Editing a minibinder against the CRISPR-associated exonuclease Cas4

The target, bacterial Cas4 or possibly one domain of it: MRGHDLTVTDVRQHVYCPRIPYYRYNMPLERPVTAKMDLGKEEHESAAAKEARRTLKAYGIKKGERRFGVNLYSEHLRLRGKIDMVIFTPQEVIPVEYKMTSGVGLHHKCQLAAYAMLAEHTCSRTVSRAFAYLTPAKRAVEIPITAAMRDYVRKVLEELRASMEREQLPGPTPYRKRCTGCEYRRFCGDVLTGGS

The starting binder, 89 residues long: MSEIERLFAEVEREISRVLGGSPEKMREAEEILALLRIAAEQPLSREERRQLRFEVARKLQRLLGLVANAEEERFVQILIKLVHAVFNQ

Predicted starting complex, target first:
Amino acid sequence: MRGHDLTVTDVRQHVYCPRIPYYRYNMPLERPVTAKMDLGKEEHESAAAKEARRTLKAYGIKKGERRFGVNLYSEHLRLRGKIDMVIFTPQEVIPVEYKMTSGVGLHHKCQLAAYAMLAEHTCSRTVSRAFAYLTPAKRAVEIPITAAMRDYVRKVLEELRASMEREQLPGPTPYRKRCTGCEYRRFCGDVLTGGS
Amino acid sequence: MSEIERLFAEVEREISRVLGGSPEKMREAEEILALLRIAAEQPLSREERRQLRFEVARKLQRLLGLVANAEEERFVQILIKLVHAVFNQ
Repeated sequence: MRGHDLTVTDVRQHVYCPRIPYYRYNMPLERPVTAKMDLGKEEHESAAAKEARRTLKAYGIKKGERRFGVNLYSEHLRLRGKIDMVIFTPQEVIPVEYKMTSGVGLHHKCQLAAYAMLAEHTCSRTVSRAFAYLTPAKRAVEIPITAAMRDYVRKVLEELRASMEREQLPGPTPYRKRCTGCEYRRFCGDVLTGGS
Repeated sequence: MSEIERLFAEVEREISRVLGGSPEKMREAEEILALLRIAAEQPLSREERRQLRFEVARKLQRLLGLVANAEEERFVQILIKLVHAVFNQ
């Protein structure tokens, strides 16, 4: 059904590789049950590690209200998402997303900008910055939410909707190292058959 | 000869040689080919084309799960190229 709202995850995935949303929506593949082999990993996060990423101090903020697992929606963008934490101060609304990665790529920055735009529409307040919390490093990375990033989010939304409407396999990511761990590698075949 | 017809011909030449020892693999691959012929040759509505694409995807995923060696993997990769060529025209 084409009138379906997009998610912030769709935005992140499109920036990572345009073929990932294709294999989720236009030529859907069922993931194998092997994802359950990782069932115990989230249960091993200590209460201390969880508290560390949730404190205001981790983000250099002295006072503010925290809300967790916040559902965000914008009718204008026709976009929804659920962000890990939002920090409210008298002057700011600050989205925070937890990441299991060692760094922050463009797809993560685009994801946070999309969350910022959703928060702006939900709260009627401007969002100037967001954070990615890198769980392995136990460190928050500040991401400025600029006009250029907002424009880029809008461009990604347009591209993603156009791609979904065309129902054709898009070109792959130019960053070939991403293909090494891609769960769609065998089905995509781009690197297995000579990359063309 | 179009890329699609070249890929059809290549798959058809190799299917029995590579998969003929397994009735299950052979059945899945032949069913995929039949659906691809319909998608390539018949005028289809958007809904009909989507239904065929979804069915091909499901069968292809099952066939990939049955692949036992490098020769079969190479064959299925050619079949995957054909799948994409048919649904991207």

The site joins three stretches of Cas4: Tyr22 to Glu30, Met164 to Leu169, and Arg186 to Thr193. They offer nonpolar side chains (Met27, Pro28, Phe187), charges (Glu165, Glu167, Arg186) and exposed backbone to the binder's third and fourth helices.

All structures and outcomes here come from computation, not experiment. Each step edits the incumbent, the best design so far. Edited residues belong to the binder, and the residues they touch belong to the target.

1. In V83Y+N88T, the old Val83 grazes target Met27, while Asn88 rests against Gln168 and Leu169 and hydrogen-bonds with both. What, is the predicted effect on binding? Decline, and a large one. The variant cannot be placed reliably on Cas4. Tyrosine may crowd the interface, or threonine may fail to reproduce asparagine's bonding.

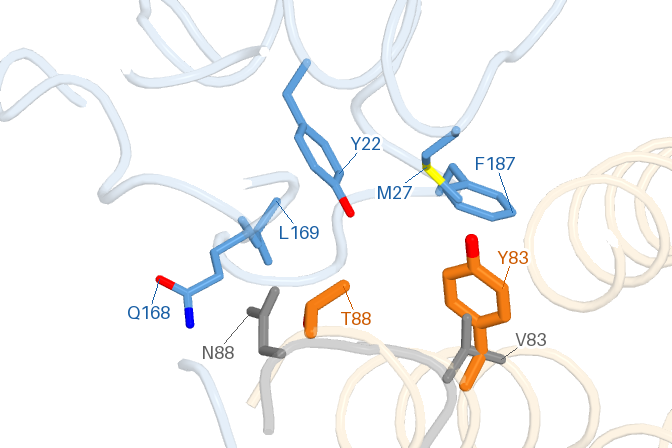
V83Y+N88T near target Met27, Gln168 and Leu169, with old side chains gray, new ones orange and target residues blue. These views use one predicted model apiece and draw its polar contacts as dashes; a bond that most other predictions lack is treated as absent in the text.

2. I80L+N88Y replaces Ile80, which lies against target Phe187, and Asn88, the partner of Gln168 and Leu169. Where does it stand in predicted binding? Far behind the incumbent. Again no dependable complex emerges. Losing Asn88 is common to both steps, which casts suspicion on it without isolating it.

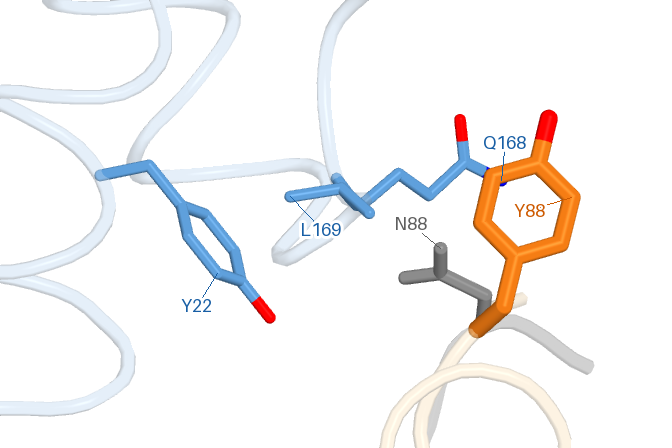
N88Y beside target Tyr22, Gln168 and Leu169.

3. In R53S+L64Y, the old Arg53 pairs with target Glu167, bonds to the Asn26 backbone and touches Met27, while Leu64 meets Arg186 and Phe187. Is this a predicted downgrade? Yes, a severe one. The binder's placement is uncertain, but serine plausibly lacks the reach and charge to stand in for arginine.

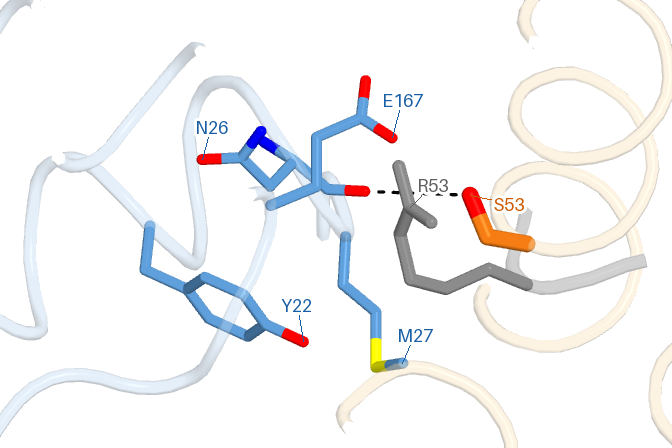
R53S beside target Asn26, Met27 and Glu167.

4. F54H+A85L changes Phe54, which sits on target Pro28, and Ala85, which has no lasting contact. Which is predicted to bind more strongly, variant or incumbent? Neither; they look equivalent, so the incumbent stays. His54 keeps Pro28 and adds a hydrogen bond to the target's Asn26 backbone, perhaps only repaying the cost of taking a polar ring out of water.

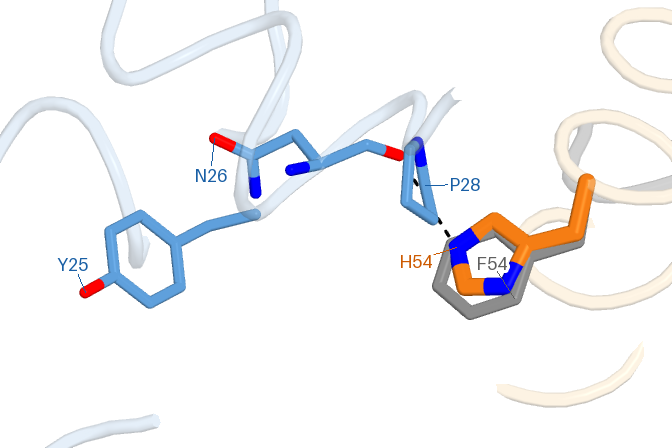
F54H beside target Tyr25, Asn26 and Pro28.

5. F54H+F75Y edits the same neighbor of target Pro28, along with Phe75, which has no steady partner. Should it be avoided? Not necessarily; it is predicted to be neutral, though it is not kept. The bond from His54 to target Asn26 returns, again without evident benefit, and Tyr75 stays unengaged.

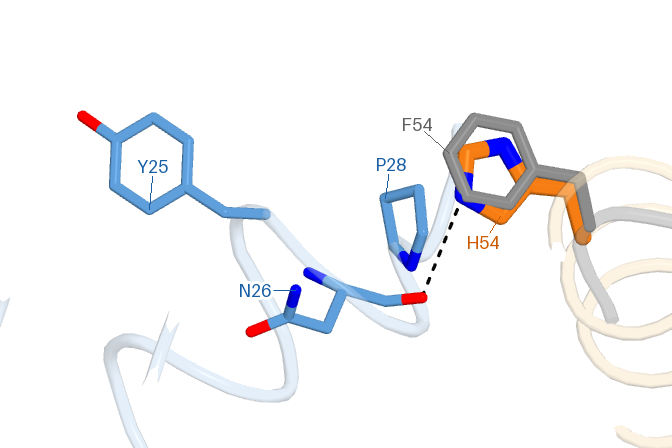
F54H with target Tyr25, Asn26 and Pro28.

6. L64Y+Q89L replaces Leu64, against target Arg186 and Phe187, and Gln89, whose backbone bonds to Gln168. What is the computed effect on binding? Essentially none, and the incumbent remains. Tyr64 keeps both neighbors but loses a backbone bond to Arg186, and Leu89 only brushes Gln168. Since tyrosine is tolerated here, R53S becomes the likelier cause in step 3.

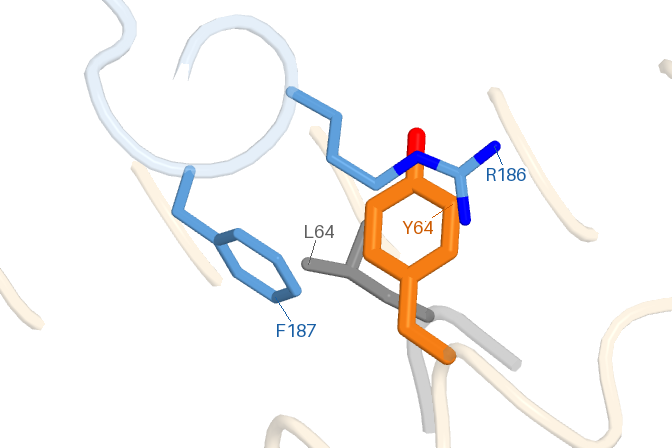
L64Y beside target Arg186 and Phe187.

7. In F54Y+H84Q, the old Phe54 covers target Pro28, while His84 bonds to Tyr23 and touches Leu169 and Cys188. Where does the variant fall in modelled binding? Behind the incumbent. Tyr54 adds a bond to the target's Tyr25 backbone. Gln84 keeps the Tyr23 bond but loses the packing, and binder Asn88 loses its bond to Gln168. Histidine's ring may supply a fit that flexible glutamine cannot.

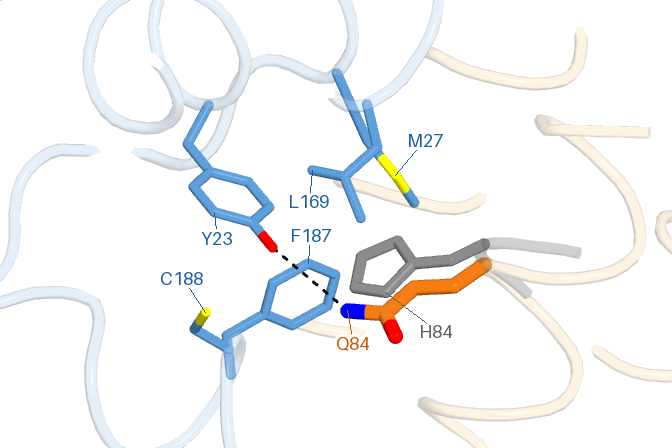
H84Q among target Tyr23, Leu169 and Cys188.

8. F54H+I80V alters Phe54, on target Pro28, and Ile80, on Phe187. Should it count as a downgrade? No, it is a predicted upgrade and becomes the incumbent. His54 again bonds to Asn26, and Val80 touches Gly189 as well as Phe187. Earlier pairs containing F54H are neutral, so a closer fit by the smaller valine is a reasonable guess, though the edits may act together.

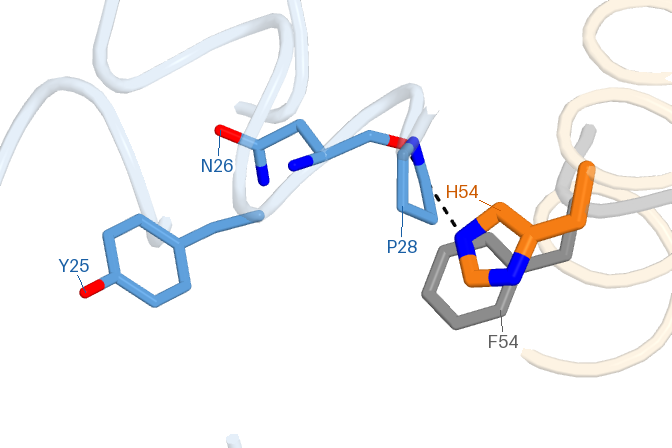
F54H near target Tyr25, Asn26 and Pro28.

9. V80W+F87S replaces Val80, against target Phe187 and Gly189, and Phe87, which skims Glu167 and Gln168. Which design is expected to bind more strongly? The incumbent. Trp80 reaches Met27 and Leu29 but gives up Gly189, while Ser87 makes only glancing contacts. Binder Leu60 loses target Phe187, and binder Leu64 loses its bond to Arg186, suggesting that the bulky ring displaces its neighbors.

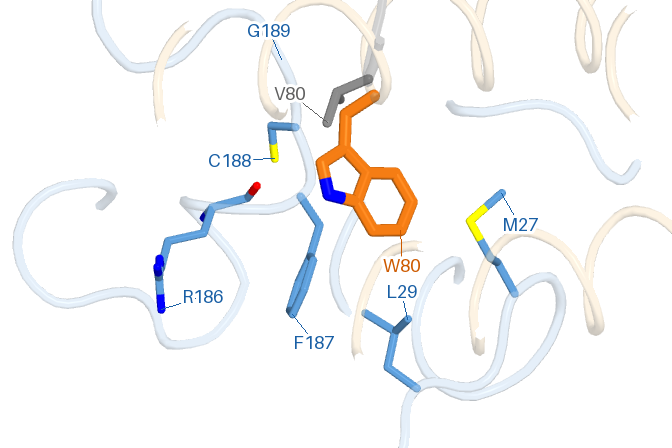
V80W among target Met27, Leu29, Phe187 and Gly189.

10. A57V+L64M changes Ala57, which touches target Met27, and Leu64, beside Arg186 and Phe187. Is this a pair to avoid? Yes, predicted binding drops sharply. Met64 preserves leucine's contacts and Val57 adds Leu29, but binder Arg53 loses target Met27 and binder Asn88 loses its bond to Gln168. Branched valine may wedge the surfaces apart, although methionine could share the blame.

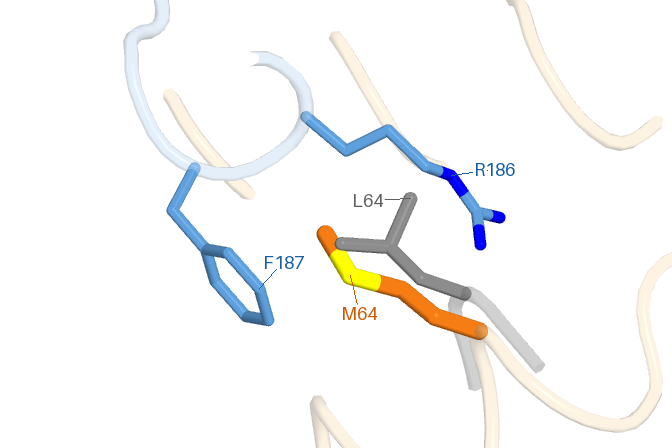
L64M beside target Arg186 and Phe187.

11. P43Q+F75H edits Pro43 in a loop and Phe75 in the fourth helix, neither in steady contact with Cas4. What is the predicted consequence? Improvement, and both edits carry forward. Neither new residue engages the target, so the contacts do not explain the gain.

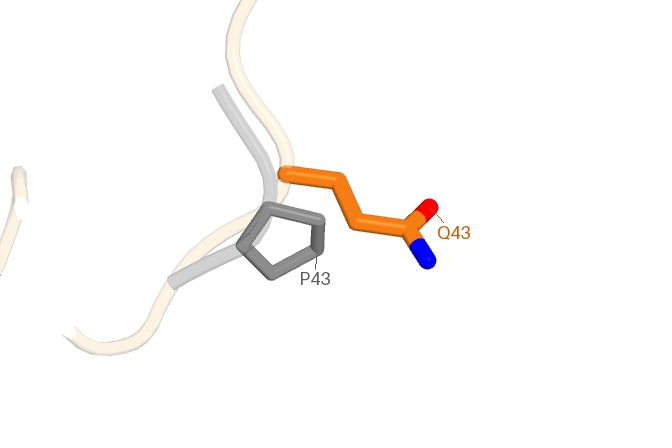
P43Q, with no target residue close enough to draw.

12. In V56W+Q77A, the old Val56 grazes target Met27, while Gln77 bonds to the Arg186 backbone and leans on Leu192. Where does its computed binding stand? Behind the incumbent's. Trp56 makes fuller contact with Met27, but Ala77 merely brushes Gly189, and binder His84 lets go of target Tyr23. The added packing probably does not repay the lost hydrogen bonds.

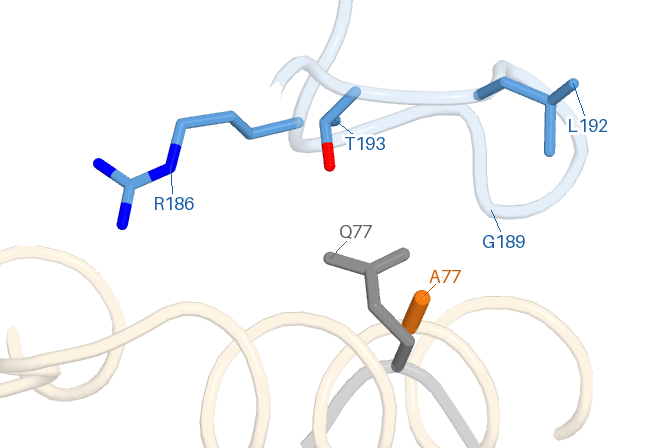
Q77A near target Arg186, Gly189, Leu192 and Thr193.

13. Q51K+V83I replaces Gln51, which has no regular partner, and Val83, at the edge of target Met27. Is it a downgrade? No, the prediction is an upgrade, making this the incumbent. Lys51 remains unengaged and Ile83 still only grazes Met27, so the contacts offer no clear explanation.

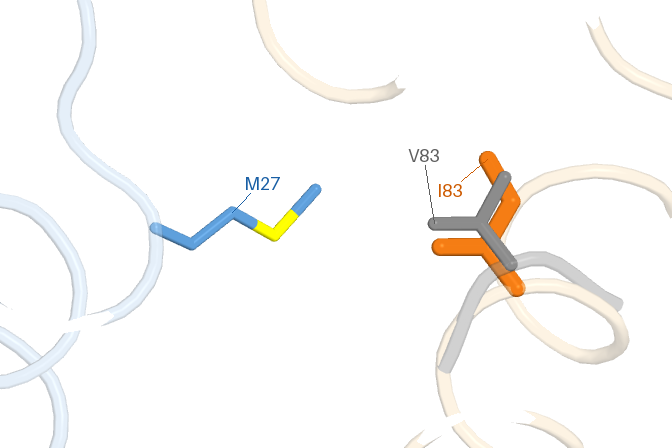
V83I beside target Met27.

14. R50K+R53E replaces two arginines that form salt bridges with target Glu167; Arg53 also holds Asn26 and Met27. Which binds more strongly in the model? The incumbent, by a wide margin. Lys50 bonds to the Glu167 backbone, Glu53 retains only Met27, and binder Arg46 loses its salt bridges to Glu165 and Glu167. This acidic patch likely repels the new glutamate.

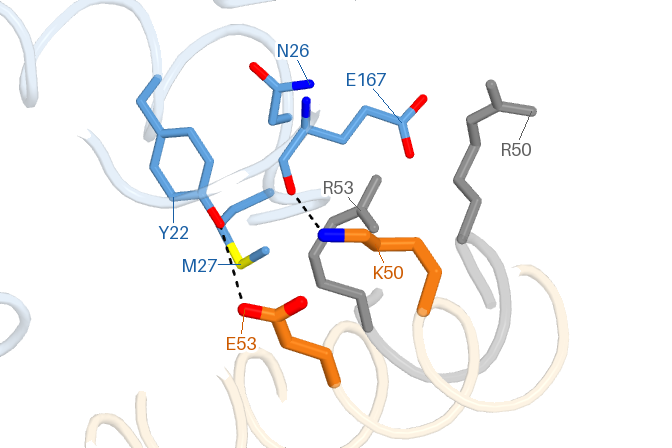
R50K+R53E near target Asn26, Met27 and Glu167.

15. R50W+A57G changes Arg50, paired with target Glu167, and Ala57, on Met27. Should it be avoided? Not necessarily; predicted binding is about level, and the incumbent stays. Trp50 lies on Pro28 and bonds to the Tyr25 backbone, Gly57 makes only faint contacts, and binder His54 loses its bond to Asn26. The gains and losses may cancel.

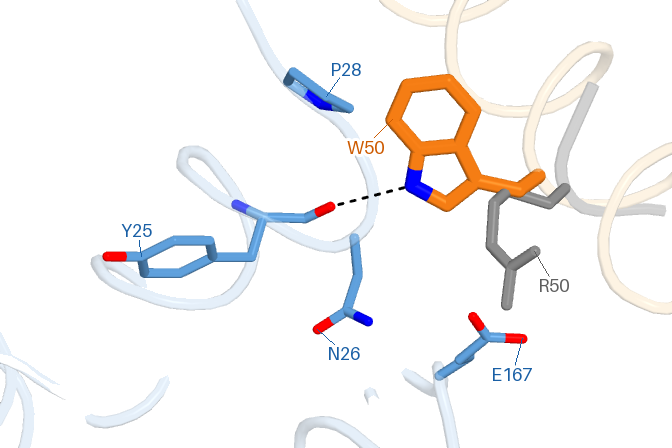
R50W among target Tyr25, Asn26, Pro28 and Glu167.

16. In K81G+N88L, the old Lys81 touches target Gly189, and Asn88 bonds with Gln168 and Leu169. What word describes the expected change in binding? Decline, and a steep one. Gly81 has no steady contact, and Leu88 touches Leu169 without either hydrogen bond. Those lost bonds may be responsible, and glycine may also loosen the helix.

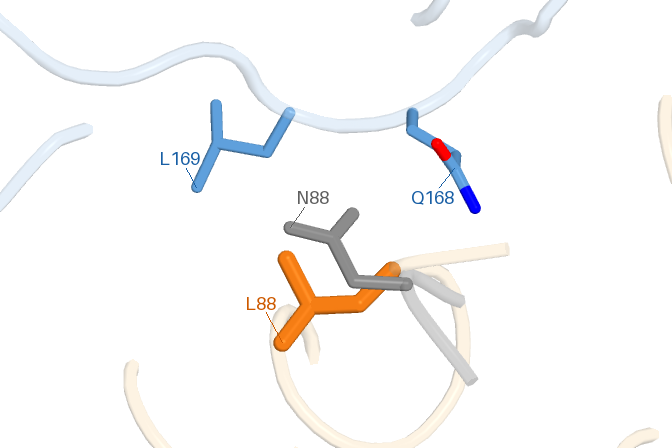
N88L beside target Gln168 and Leu169.

The best design comes from step 13 and carries P43Q+Q51K+F54H+F75H+I80V+V83I. It is predicted to bind far better than the start, with a confidently modelled interface.

Its sequence: MSEIERLFAEVEREISRVLGGSPEKMREAEEILALLRIAAEQQLSREERRKLRHEVARKLQRLLGLVANAEEERHVQILVKLIHAVFNQ

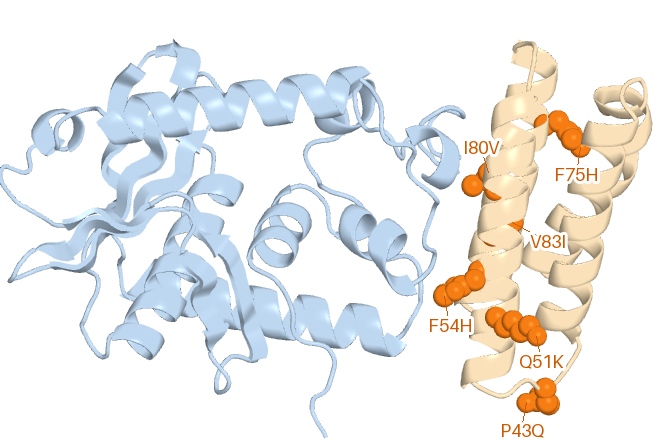
The final complex, with the target pale blue, the binder pale orange and side chains that differ from the start as orange spheres.

What does Cas4 want from a binder? Every step pairs two edits, so lessons about single positions are inferences. The predictions favor positive charge facing target Glu165 and Glu167, supplied by binder Arg46, Arg50 and Arg53. Arg53 looks hard to replace, while Arg50 can give way to tryptophan, at least alongside A57G. They also favor polar side chains that both pack and hydrogen-bond: binder Gln77 at the Arg186 backbone, His84 at Tyr23, and Asn88 at the Leu169 backbone. Binder Gln61 and Glu73, never edited, add bonds to target Glu30 and Arg186.

Around target Met27 and Phe187, the predictions favor a small residue at binder position 57, compact valine at 80 and leucine at 64, where tyrosine can be tolerated. A ring at 54 covers target Pro28. They disfavor variants that add bulk at 57 or 80, put serine or an acid at 53, or replace Gln77, His84 or Asn88, even when new contacts appear in exchange.